User: The target is a DNA-binding helix-turn-helix protein from Anaerofustis stercorihominis.

Target sequence: MHAIYKSDTSLISAITKRIIRISEERKISIHSLAESSGIPPTTVYSLFDGKSQNPGIGVIYSLSRALDMKMDEFFSCDEMEELYKSELK

Starting minibinder: MSEAEEDYEKAKKELNELYEEVIKVVDDEEKRELVKREMRNNLNAHRFLELLSEKAEEEGNEELMEDLKELREEAKESKDELIEKYRKVIEENQ

In silico complex, binder last:
């Protein structure tokens, strides 16, 4: 076994998708997520709309902490498994 | 090798060694895959923290580097919980 690690961009993209999905499942608005994370709403909106091409690590970290999940719990999702499988090909 | 990279490599070694023992008592392929998925989740956490630590260092973000130490401790605690969980499974099937 090994982790996903072929590309920083791929891992960041998968994490972004996970953040969006959790927000939708919990019915957290972009405004609420921005407020709890300290990230400007326009930055969060651009990320959710897919217009942000390379969000900084601080943005991703702050959003992940606002969701209040353990890291293992955060990575327990289909998005990460699909990325892992695609790297094996 | 950074501390975050060492955490990942140690977890990888320990969980792979544990998995080799788990398959001696777990024959069901679906159950084996679930075990591997839990272990990969922990390895992905360690890898993500390694990448975050590298970028924080490159940016000179010392506050984030300090926060990441706490998160790495959490990932190590989660690893130890997995090890304990599956050691019990092995013991129960001996």
């Amino acid at each position: 076994m090994h982790a996903i690690y072929k590309s920083d961009t791929s891992l960041i993209s998968a994490i972004t998708k996970r953040i969006i999905r959790i927000s939708e499942e919990r019915k957290i608005s972009i405004h609420s997520l921005a407020e709890s994370s300290g990230i400007p709403p326009t930055t969060v909106y651009s990320l959710f709309d897919g217009k942000s091409q390379n969000p900084g690590i601080g943005v991703i970290y702050s959003l992940s902490r606002a969701l209040d999940m353990k890291m293992d719990e955060f990575f327990s999702c289909d998005e990460m498994e699909e990325l892992y499988k695609s790297e094996l090909k | 090798m950074s501390e975050a990279e060492e955490d990942y490599e140690k977890a990888k070694k320990e969980l792979n060694e544990l998995y080799e023992e788990v398959i001696k008592v777990v024959d069901d392929e679906e159950k084996r895959e679930l075990v591997k998925r839990e272990m990969r989740n922990n390895l992905n956490a360690h890898r993500f923290l390694e990448l975050l630590s590298e970028k924080a260092e490159e940016e000179g973000n010392e506050e984030l580097m300090e926060d990441l130490k706490e998160l790495r401790e959490e990932a190590k605690e989660s690893k130890d919980e997995l090890i304990e969980k599956y050691r019990k499974v092995i013991e129960e099937n001996q």

All structures and binding outcomes here are computed predictions, not measurements.

Give a verdict on L15R+E74I: tighter, looser, or the same binding?

Expert: Far looser, by prediction. Binder L15 in helix 1 only grazes target M1, and binder E74 in helix 3 has no lasting partner. The candidate cannot be placed reliably on the target, so contacts don't explain the drop. The starting design remains the current lead.

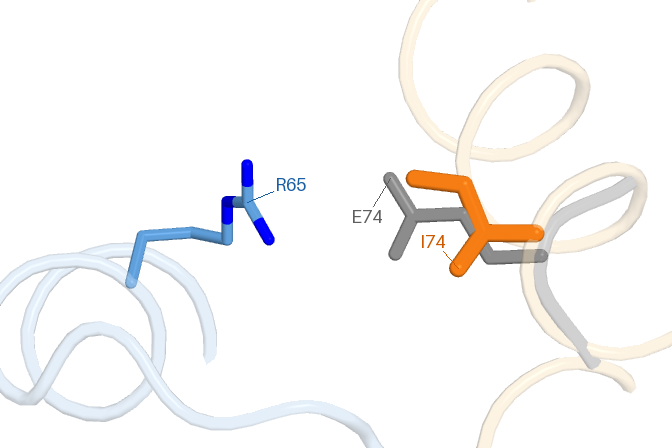
E74I overlaid on the earlier pose near target R65, with the old side chain gray, the new one orange and target residues blue. In every panel, a dashed line is a polar contact in that particular model; some don't hold up in repeat predictions, and the text doesn't count them.

User: Where does A45F land relative to the current lead?

Expert: Far above it in predicted binding, so it takes over. In helix 2, the binder's alanine touches target M71 and F75. Phenylalanine keeps both and reaches target D72, probably covering this largely hydrophobic patch better. The binder also repositions, bringing its N44 and R47 against target L11.

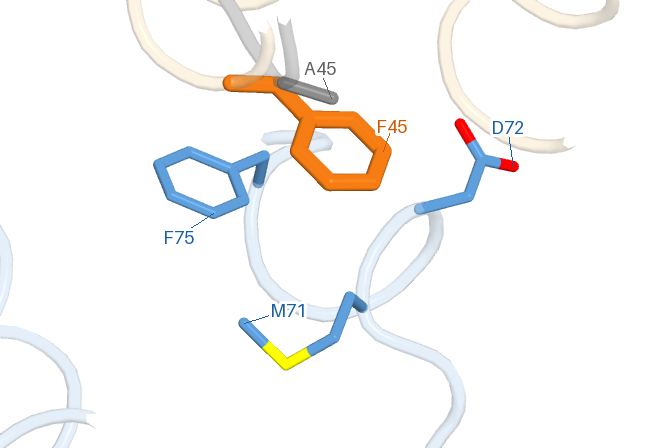
A45F with target M71, D72 and F75.

User: Does K31L+L51E push affinity up or down?

Expert: Down, the prediction says, so neither substitution stays. Both are in helix 2. Binder position 31 loses its contact with target L88. At 51, leucine lies against target D8 and I57, whereas glutamate, in an altered pose, touches target L11 and hydrogen-bonds to target Y84 but puts negative charge near D8. Repulsion may contribute, though neither change is isolated.

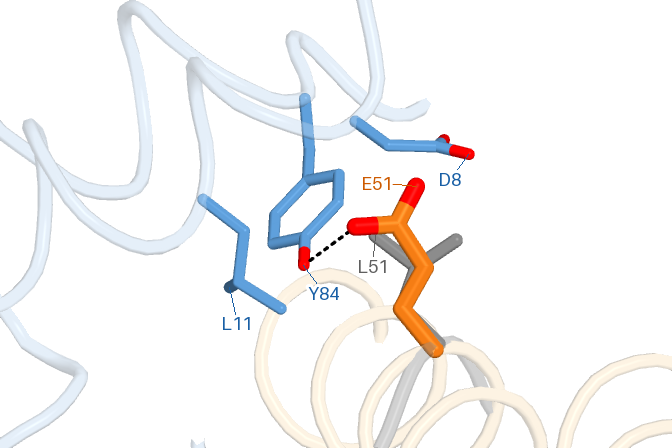
L51E with target D8, L11 and Y84, the old binder overlaid on the new pose.

User: Would N16Y+N44Y bind more weakly or more strongly than the current lead?

Expert: Much more strongly, by prediction, and both are carried forward. Binder N44 in helix 2 touches target L11 and F75. As the binder resettles, tyrosine adds target I4, M80, L83 and Y84, with hydrogen bonds to E87 and the Y84 backbone. In helix 1, previously unengaged position 16 now meets target M1 and hydrogen-bonds to the target's H2 backbone. Burying a ring among hydrophobic residues plausibly helps, but this pair doesn't apportion the credit.

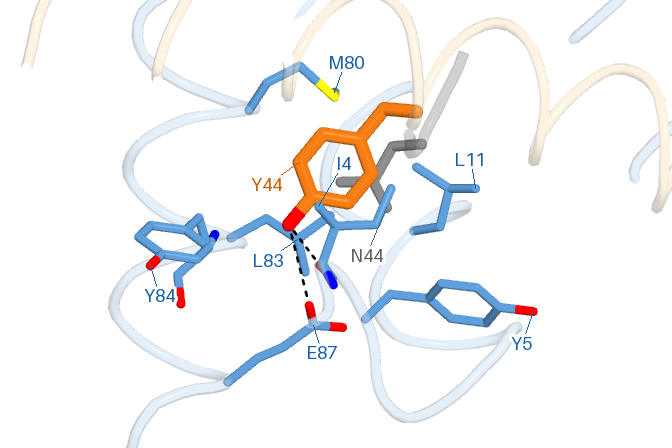
N44Y with target I4, L11, M80, L83, Y84 and E87.

User: What is the verdict on L51K?

Expert: Looser in the model, so leucine stays. The binder's lysine forms a salt bridge with target D8 but gives up target I57. Apparently the charge pair doesn't repay the lost hydrophobic contact.

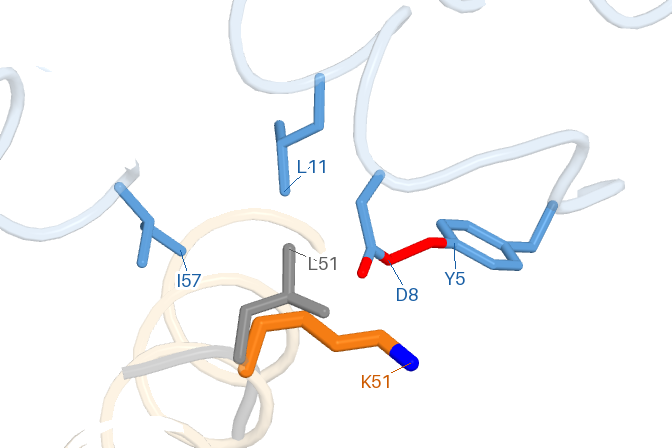
L51K with target D8, L11 and I57.

User: Where does R40I+N42Q land against the current lead?

Expert: Below it in predicted affinity, and it is set aside. In helix 2, binder R40 lies against target I4 and Y84 and forms a salt bridge with target E81. Isoleucine keeps I4 and Y84 and adds target M1, but loses the bridge. Binder position 42 goes from no regular partner to just brushing target D72. Either substitution could be responsible.

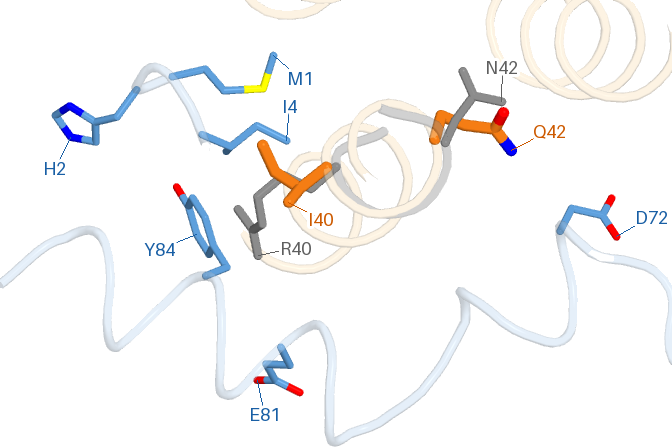
R40I+N42Q with target M1, I4, D72, E81 and Y84.

User: I'd welcome your opinion on whether Y44W+L51M moves affinity up or down.

Expert: Sharply down, as modelled, so the current lead holds. At binder position 44, tryptophan keeps much of the hydrophobic contact and adds target Y5 and E81, but loses target L83 and tyrosine's hydrogen bonds. Methionine at 51 retains target D8 and I57 and adds I12. The missing hydrogen bonds are a possible cause, though the substitutions aren't separated.

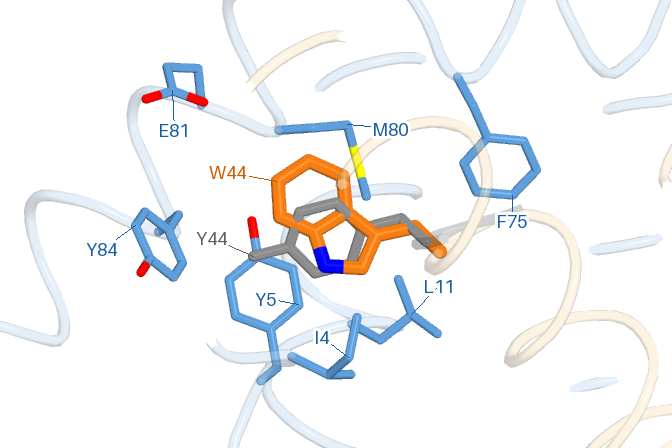
Y44W with target I4, Y5, L11, F75, M80, E81 and Y84.

User: Would D80K bind more weakly or more strongly?

Expert: Probably neither; the predictions are roughly equal, and it isn't adopted. Binder position 80 in helix 3 has no persistent target contact with either charge, which probably explains the indifference.

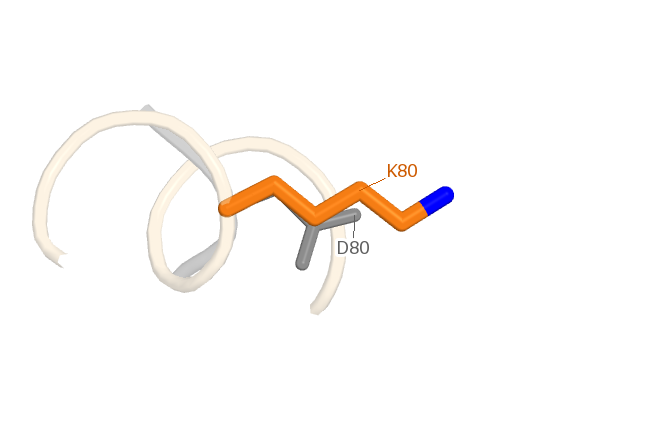
D80K, with no target residue close enough to draw.

User: Tighter, looser, or the same for Y44L+L51Y?

Expert: Much looser, by prediction, so both are dropped. Leucine at binder position 44 still meets target F75, M80, L83 and Y84, but loses I4, L11 and the hydrogen bonds, and the binder moves. Tyrosine at 51 keeps target D8 and I57. The contacts point toward position 44 without proving it.

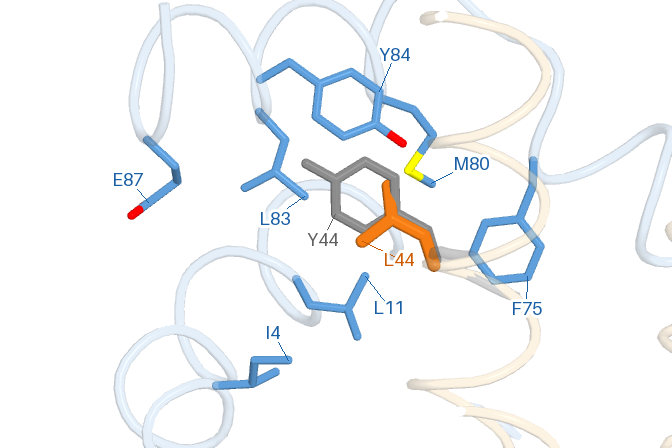
Y44L with target I4, L11, F75, M80, L83, Y84 and E87.

User: Where does R40Y+E81K land?

Expert: Above the current lead in predicted binding, and it takes its place. Tyrosine at binder position 40 gives up the salt bridge to target E81, keeps target I4 and Y84, and adds L88. In helix 3, the binder's own E81 sits near the like charge of target D72, while lysine has no lasting partner. Wider hydrophobic contact, relieved repulsion or both could explain the gain. The bridge from 40 appears dispensable in this combination.

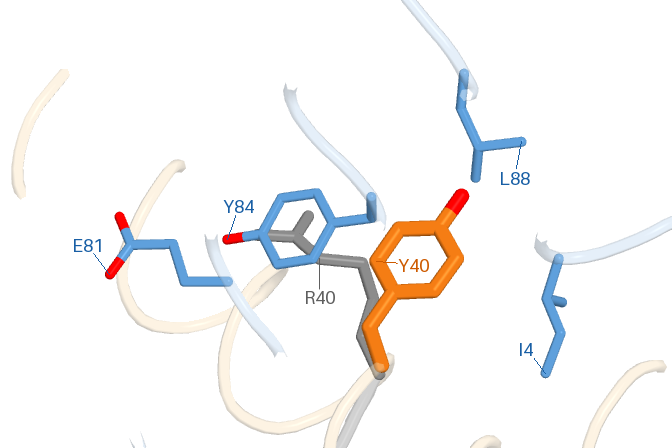
R40Y with target I4, E81, Y84 and L88.

User: Does Y44V push affinity up or down?

Expert: Far down, according to the prediction, so tyrosine stays. In the current lead, binder Y44 hydrogen-bonds to the backbones of target I4 and Y84. Valine loses those bonds and the contacts with target I4, Y5, L11 and Y84, keeping only F75, M80 and L83. This lone substitution suggests that hydrophobicity without tyrosine's reach and hydrogen bonding is insufficient.

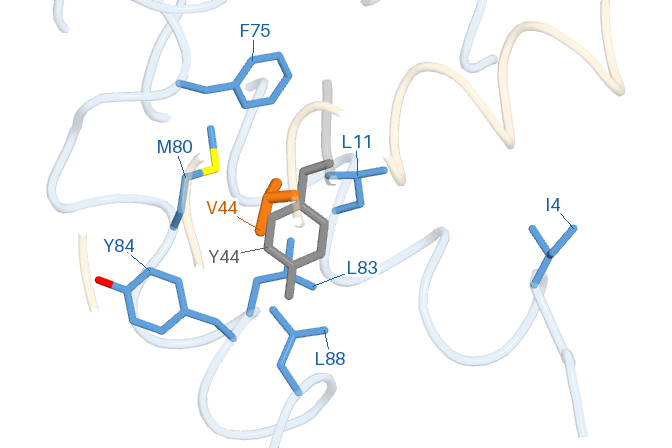
Y44V with target I4, L11, F75, M80, L83 and Y84.

User: Would R37E+L51Y be weaker or stronger than the current lead?

Expert: Much weaker, the model predicts, and neither is kept. Binder R37 in helix 2 forms salt bridges with target D78 and E81. Glutamate loses them and sets a like charge beside E81, a likely penalty. Tyrosine at binder position 51 keeps target D8 and I57 and adds L11, but its own effect is unknown.

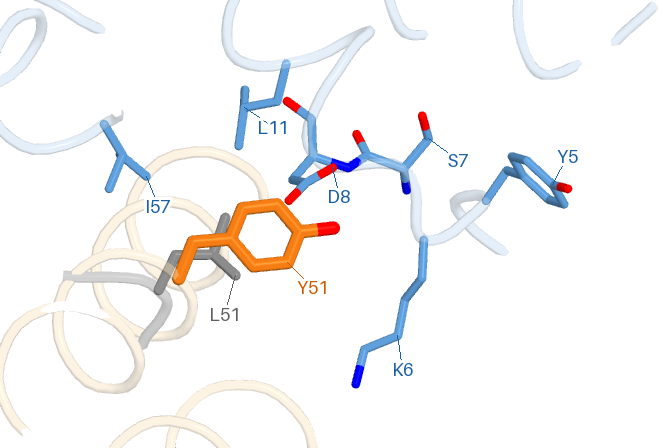
L51Y with target D8, L11 and I57.

User: Give a verdict on R47Q+L52K.

Expert: Far looser in predicted binding, leaving the current lead unchanged. In helix 2, binder R47 forms a salt bridge with target D8, hydrogen-bonds to Y5 and lies along L11, while binder L52 rests against target I57 and Y61. No trustworthy arrangement emerges for the candidate, so its contacts are unknown. Removing a charge partner or putting charge on a hydrophobic patch could each hurt.

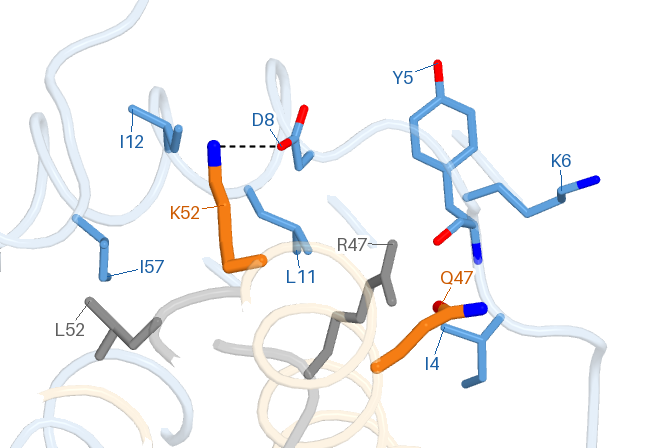
R47Q+L52K with target Y5, D8, L11 and I57.

User: Where does F45L land relative to the current lead?

Expert: About on par in predicted binding, and phenylalanine is retained. The binder's leucine touches the same target residues, M71, D72 and F75. Given the earlier gain over alanine, this site seems to reward hydrophobic bulk without requiring a ring.

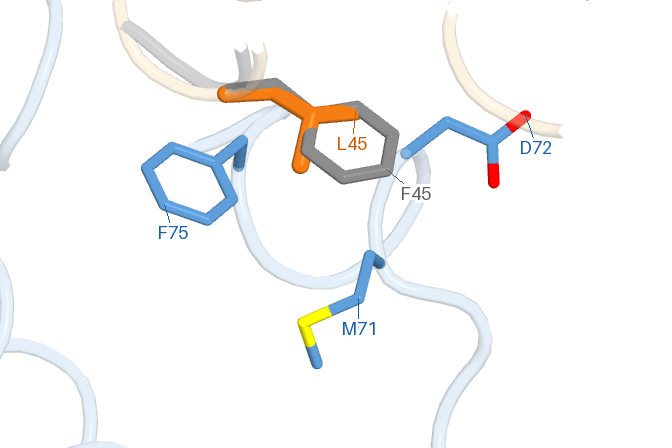
F45L with target M71, D72 and F75.

User: Does Y44N move affinity up or down?

Expert: Down, as computed, so it isn't kept. Restoring the binder's original asparagine leaves contacts with target L11, F75 and M80, but loses I4, Y5, L83, Y84 and the backbone hydrogen bonds. This supports a contribution from tyrosine itself. The drop is milder than with valine, so hydrophobicity alone doesn't explain the order; new contacts from binder Y16 and Y19 to target L88 may compensate.

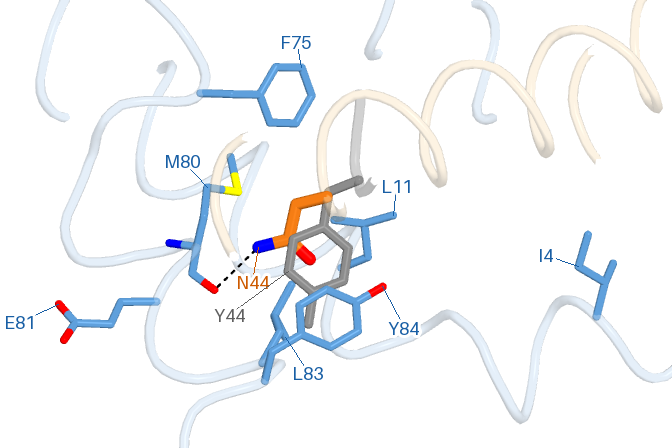
Y44N with target I4, L11, F75, M80, L83 and Y84.

User: Would Y16F bind more weakly or more strongly?

Expert: Roughly equally, by prediction, so tyrosine remains. Binder Y16 now only skims target I4, and phenylalanine leans against target H2. The hydroxyl seems to contribute little here.

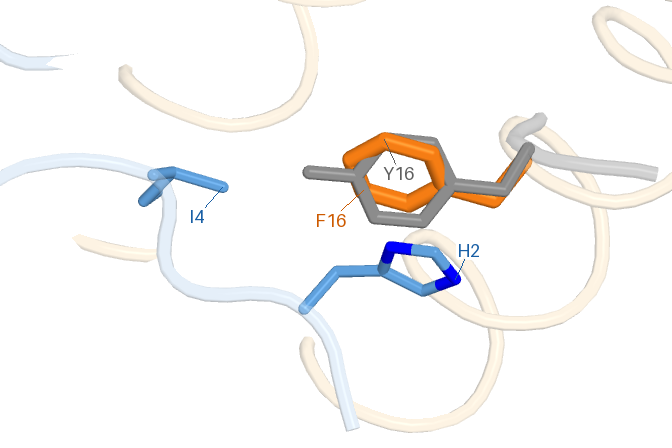
Y16F with target H2 and I4.

User: Tighter, looser, or the same for R37Y+E74Q?

Expert: Far looser, as predicted, and both are discarded. Tyrosine at binder position 37 touches target E81 and Y84 and hydrogen-bonds to the C77 backbone, but loses the salt bridges to D78 and E81. Binder E74 by now touches target K70 and hydrogen-bonds to the M71 and D72 backbones; glutamine merely grazes M71. Either loss may matter, even with a like charge removed from beside D72.

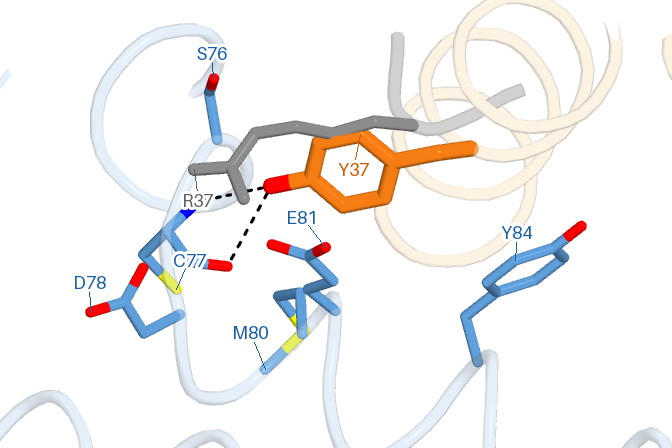
R37Y with target C77, D78, E81 and Y84.

User: Which design comes out best overall?

Expert: The one carrying N16Y+R40Y+N44Y+A45F+E81K. It is predicted to bind far better than the starting design, with a confidently modelled interface.

Its sequence is: MSEAEEDYEKAKKELYELYEEVIKVVDDEEKRELVKREMYNNLYFHRFLELLSEKAEEEGNEELMEDLKELREEAKESKDKLIEKYRKVIEENQ

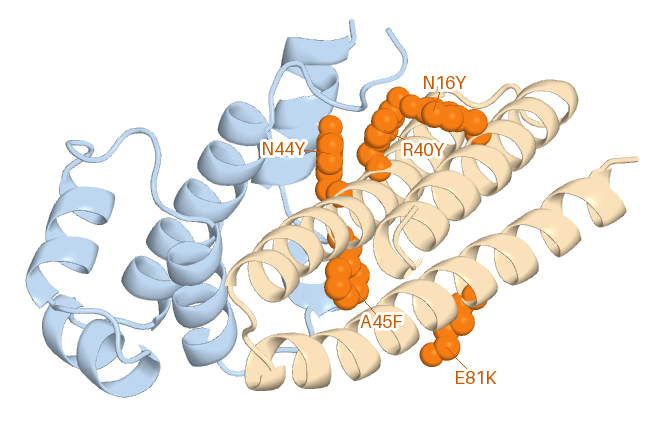
The final complex, with the target pale blue, the binder pale orange and side chains that differ from the start as orange spheres.

User: What does this target want from a binder?

Expert: The predictions favor hydrophobic contact centered on binder helix 2. The clearest preferences are tyrosine at 44, spanning target I4, Y5, L11, F75, M80, L83 and Y84 while making backbone hydrogen bonds, and phenylalanine or leucine at 45, against target M71 and F75. Leucine at 51 suits target I57. Binder F48, never varied, and L52 extend the hydrophobic surface over target I57 and Y61.

Other preferences rest on paired substitutions and are less certain: tyrosine at binder position 40 together with lysine at 81, arginine at 37 facing target D78 and E81, arginine at 47 facing target D8, and glutamate at 74 for its backbone hydrogen bonds. Binder position 16 accepts tyrosine or phenylalanine, and 80 tolerates either charge.

The predictions argue against replacing binder Y44, shrinking 45 to alanine, or trading the hydrophobic contact at 51 for a salt bridge. More tentatively, they favor keeping acidic side chains away from target D8 and E81.